# Side-chain recognition between a nanobody and a Corynebacterium DUF3806 protein

The target is a DUF3806 domain-containing protein from Corynebacterium.

Target sequence: MNTDNPADTQDIRPLTDEEQGWIDQNWQIASGQGMTKDTDSLTLGYQAARGKWELAPADDRPRAEHSVVGLGALIGQYICNFTDFEWGVRGEGSSAQWVLTNPDGEIIEPMQRMAELWSGSMKKTVGGYVDEVLEKYSGER

Starting nanobody, numbered sequentially along the chain: QVQLVESGGGLVQAGGSLRLSCAASGFTISVLYLYWYRQAPGKEREWVAAIRPVLGRIEYADSVKGRFTISRDNAKNTVYLQMNSLKPEDTAVYYCYVYFFDSYWGQGTQVTVSA

All structures and outcomes here come from a structural model and, however plausible, remain unverified by experiment.

## CDR3 and the target's helices

The first step, F101K, replaces a CDR3 phenylalanine that nestles among target residues N26, I29, A30, M35, G70, L71 and L74. The predicted call is sharply reduced binding, and the starting design remains the incumbent. The model cannot place the variant reliably. The site is largely nonpolar, so lysine probably gives up the ring's packing while burying a charge that has no partner.

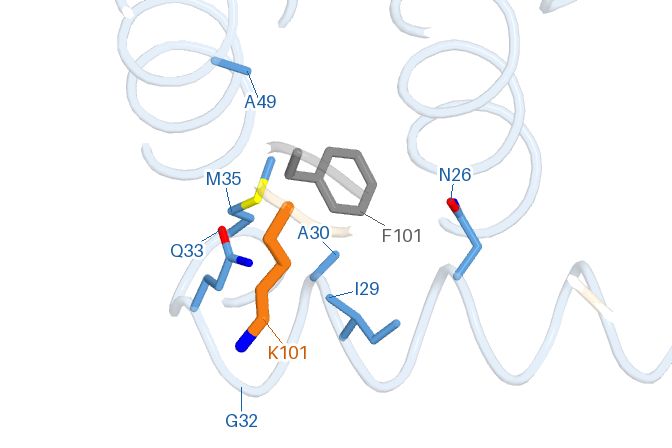
F101K, laid onto the earlier pose near target N26, I29, A30 and M35, with the old side chain gray, the new one orange and target residues blue. Only one of the repeated predictions is pictured each time, with dashes for its possible hydrogen bonds; the description keeps to bonds found in a majority of the models.

Y97R changes a CDR3 tyrosine that rests against target P62 and H66. It is likely a major setback for binding and is dropped. No dependable pose emerges. Proline and histidine both make good partners for an aromatic face, which a flexible, charged arginine may be unable to imitate.

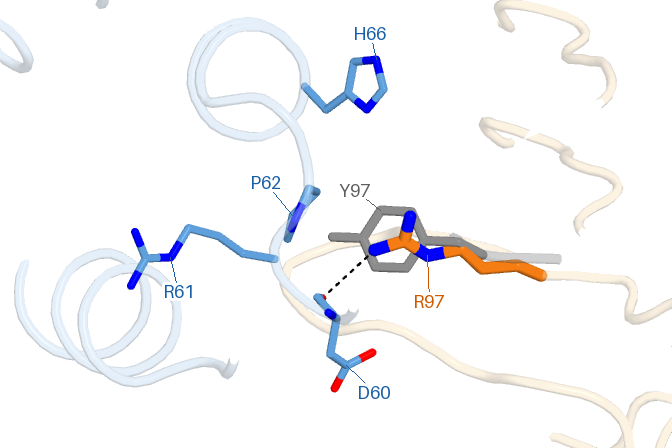
Y97R beside target D60, R61, P62 and H66.

## The W98 patch and the surface around H66

V54H alters the CDR2 valine that touches target W98. The model's verdict is much weaker binding, so valine stays. With the pose uncertain, the reason can only be inferred: a flat, polar imidazole may fit poorly where a branched hydrocarbon meets the tryptophan.

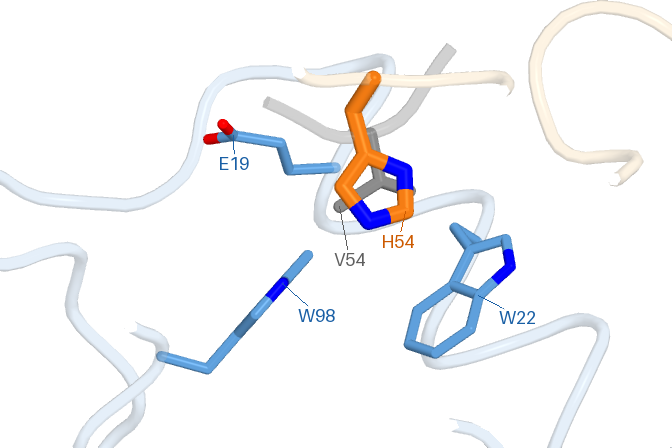
V54H with target E19, W22 and W98.

Y99I exchanges a CDR3 tyrosine lying against target H66 and S67. Versus the incumbent, the variant is predicted to bind about equally well, and it is not adopted. Isoleucine keeps H66, trades S67 for V69 and makes a backbone hydrogen bond to target W22. Elsewhere, binder Y33 gains a hydrogen bond to target W98, while CDR2 loses polar links to target E19, E65 and S94. The gains and losses may cancel, and the ring itself seems dispensable.

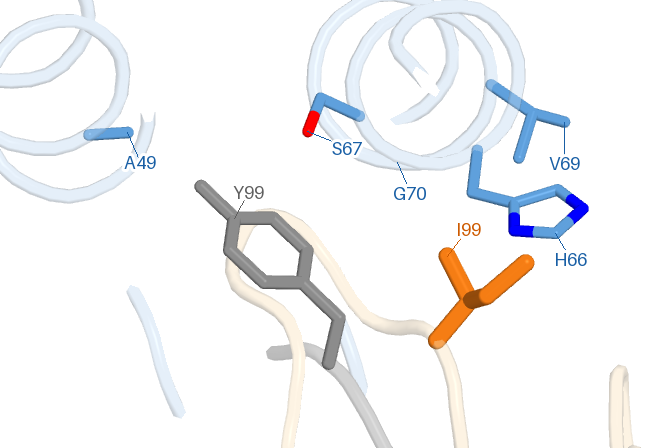
Y99I among target H66, S67, V69 and G70.

V54R returns to the valine beside target W98. If it goes ahead, the incumbent is expected to be by far the better binder, so it is set aside. The model finds no convincing arrangement for the complex. Although target E18 and E19 are nearby, the result suggests, as with histidine, that this spot favors a compact nonpolar group.

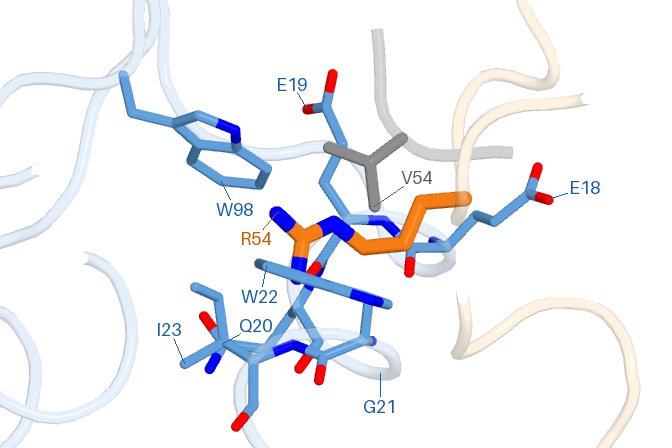
V54R, laid onto the earlier pose near target E18, E19, W22 and W98.

## CDR1 and its neighbors

Y35L replaces a CDR1 tyrosine that both leans on target H66 and hydrogen-bonds to it. The prediction is a steep fall in binding, and the tyrosine stays. The variant has no trustworthy pose. Leucine cannot form a side-chain hydrogen bond, and its forked, wholly nonpolar end may sit badly beside the histidine.

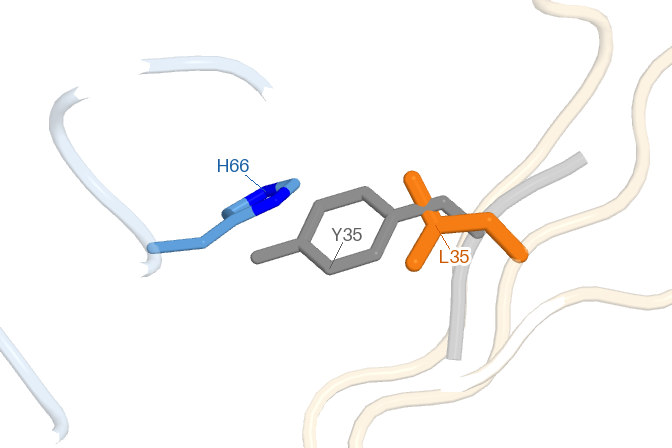
Y35L next to target H66.

T28N changes a CDR1 threonine that only grazes target Q25. It is likely an improvement in binding, and the variant becomes the incumbent. N28 makes a backbone hydrogen bond to Q25, and binder Y33 bonds to target W98. Meanwhile, binder L55, R57 and W105 lose links to target E19, S94 and D60, respectively. Asparagine may let the loop settle differently, but this mixed exchange does not clearly explain the gain.

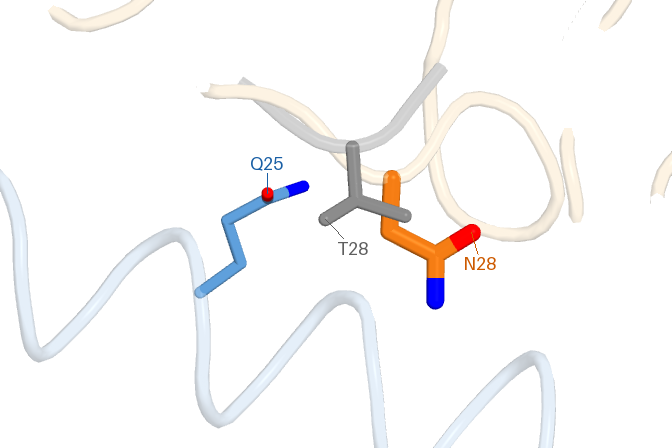
T28N beside target Q25.

## The nonpolar pocket and the H66 helix

F101L removes the ring that, in the incumbent, touches target N26, A30, M35, G70, L71 and L74. The computed verdict is greatly reduced binding, and phenylalanine is retained. Leucine reaches only A30, M35 and L71. Hydrophobic character alone appears insufficient, since a smaller side chain leaves part of the pocket empty.

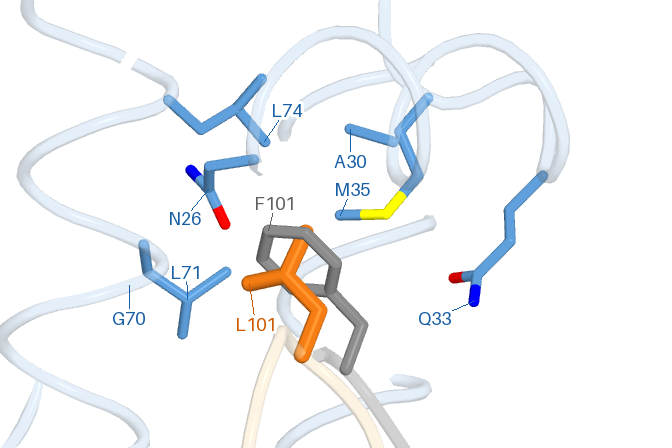
F101L among target N26, A30, M35, G70, L71 and L74.

Y99E puts an acid in place of the tyrosine against target H66 and S67. Versus the incumbent, it is predicted to bind worse and is discarded. Glutamate keeps both neighbors and adds target V69, yet forms no salt bridge. Since isoleucine is tolerated here, the likely cost is stripping water from a charge that receives nothing in return.

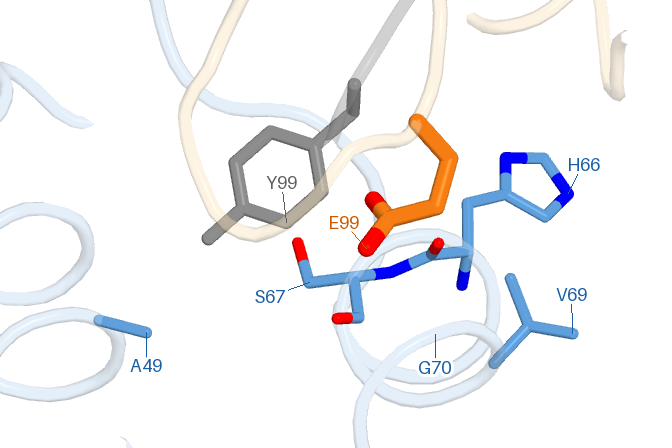
Y99E near target H66, S67, V69 and G70.

Y35T shortens the CDR1 tyrosine, which in the incumbent still touches target H66 but no longer hydrogen-bonds to it. With this mutation, the model expects the incumbent to be outperformed as a binder, and the variant takes its place. Threonine keeps the H66 contact. Binder Y33 now also meets H66 while giving up its bond to target W98, and binder V31 gains a backbone hydrogen bond to target Q25. A small polar residue may let its neighbors close in where leucine does not, although leucine was tried before T28N was present.

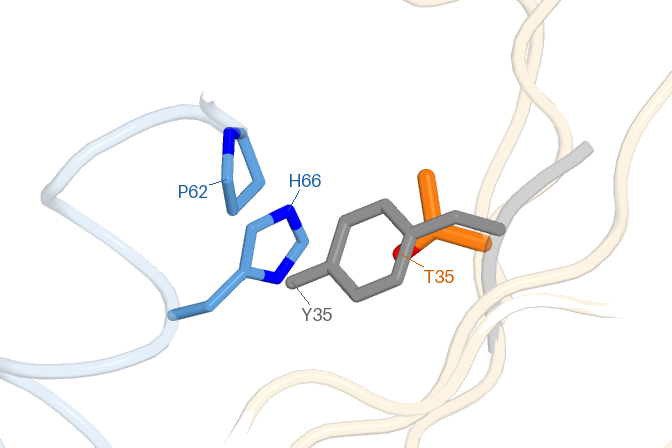
Y35T with target P62 and H66.

F101V shrinks the phenylalanine, now surrounded by target N26, I29, A30, Q33, M35, G70, L71 and L74. The predicted call is much poorer binding, so the incumbent stands. Valine touches only I29, A30 and M35, and binder V31 and F100 lose backbone hydrogen bonds to target Q25 and Q33. The short side chain evidently cannot reach the pocket's far wall at G70, L71 and L74.

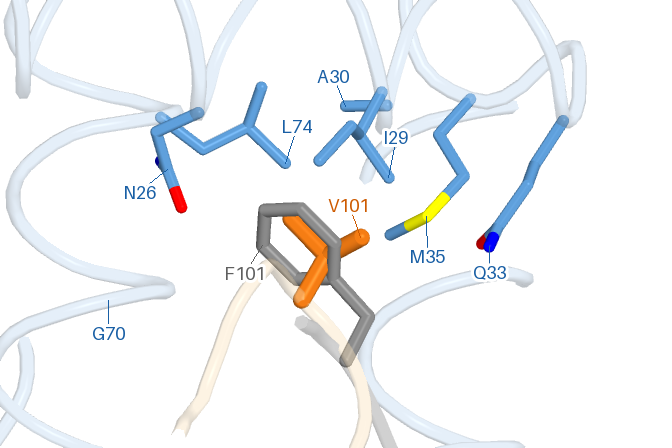
F101V among target I29, A30, M35, G70 and L74.

## The strand patch and the pocket

V54I adds a carbon to the CDR2 valine that contacts target W98. This is likely a gain in binding, and it is carried forward. Isoleucine keeps W98 and extends to target V89, A96 and Q97, although binder R52 now lies close to the like charge of target R63. Unlike histidine or arginine, isoleucine preserves valine's branched, nonpolar character, and its extra reach probably covers the patch more fully.

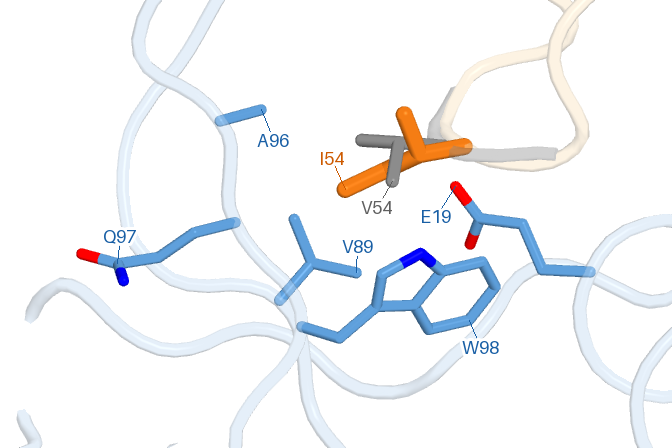
V54I against target V89, A96, Q97 and W98.

F101L is tried again, now alongside T28N/Y35T/V54I, with the ring still spanning the pocket from target N26 to L74. The model's verdict is reduced binding, a milder loss than before, and phenylalanine stays. Leucine touches only target I29, A30 and M35, and binder F100 loses its backbone hydrogen bond to target Q33. The accumulated mutations may cushion the loss, but the pocket still seems underfilled.

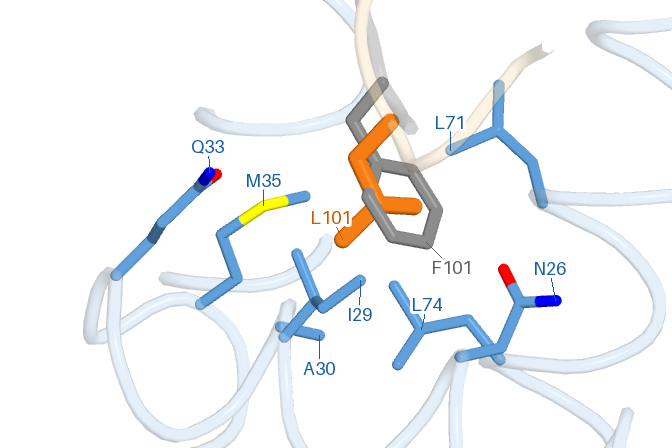
F101L among target I29, A30, M35, L71 and L74.

## CDR2 and the charges at R63 and E65

R52Y replaces a CDR2 arginine that forms a salt bridge with target E65 but also sits near target R63. Versus the incumbent, the variant is predicted to bind better, and it takes over. Tyrosine lies against E65 and hydrogen-bonds to it, while binder R57 picks up a salt bridge to E65 and a hydrogen bond to the backbone of target A96. Some contacts disappear, including the bonds from binder N28 to target Q25 and from binder Y33 to E65. The benefit plausibly comes from relieving repulsion with R63 while keeping E65 paired.

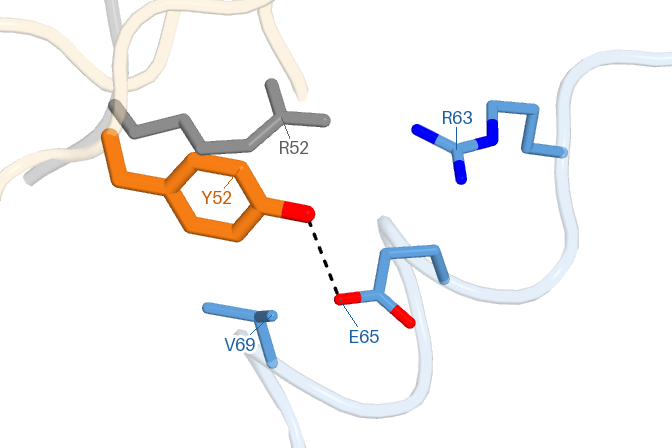
R52Y near target R63, E65 and V69.

R57I changes the CDR2 arginine that pairs with target E65, touches S94 and bonds to the A96 backbone. If it goes ahead, the incumbent is expected to remain much the stronger binder, so arginine is kept. The model yields no reliable pose. Isoleucine can supply neither polar interaction, and with tyrosine at binder position 52, E65 is probably left without a positive partner.

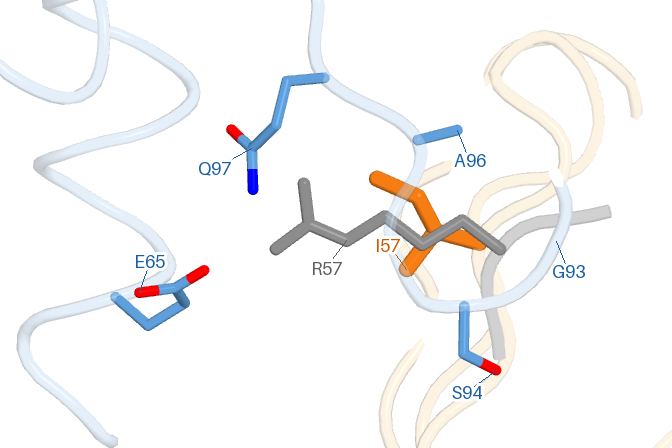
R57I, laid onto the earlier pose near target E65, S94, A96 and Q97.

## The interface as a whole

The best design carries T28N/Y35T/R52Y/V54I. It has a confidently modelled interface and is predicted to bind far better than the starting nanobody.

Final sequence: QVQLVESGGGLVQAGGSLRLSCAASGFNISVLYLTWYRQAPGKEREWVAAIYPILGRIEYADSVKGRFTISRDNAKNTVYLQMNSLKPEDTAVYYCYVYFFDSYWGQGTQVTVSA

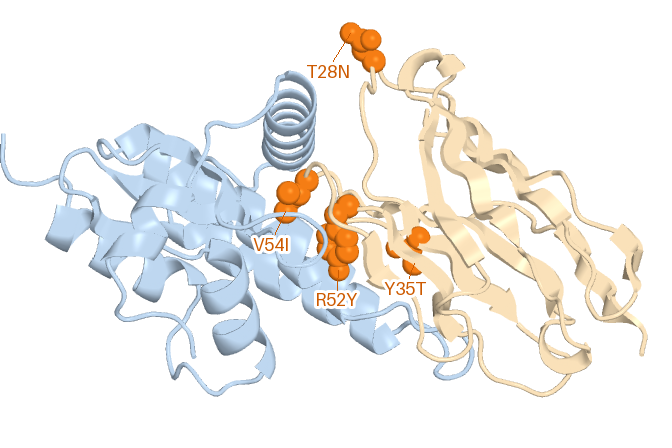
The final complex, with the target pale blue, the binder pale orange and the side chains that differ from the start shown as orange spheres.

The predictions favor a large aromatic residue at binder position 101, filling the pocket lined by target A30, M35, G70, L71 and L74. A further nonpolar anchor at binder position 54 covers target V89 and W98, with isoleucine the best residue tried. Around target H66, they favor the binder's tyrosine at 97, a small polar threonine at 35 and an uncharged residue at 99, either tyrosine or isoleucine. Target E65 is best served by a neutral hydrogen-bonding tyrosine at binder position 52, with the positive charge supplied by R57. Asparagine is preferred to threonine at binder position 28, though it makes no clear contact in the final model. Salt bridges from binder R45, E59 and D102 to target D60, R63 and K52, respectively, also appear in that model but are untested by mutation.

The predictions argue against smaller or charged side chains at binder position 101, histidine or arginine at 54, arginine at 97, glutamate at 99 and leucine at 35. They also disfavor crowding target R63 with positive charge or removing the arginine that pairs with target E65.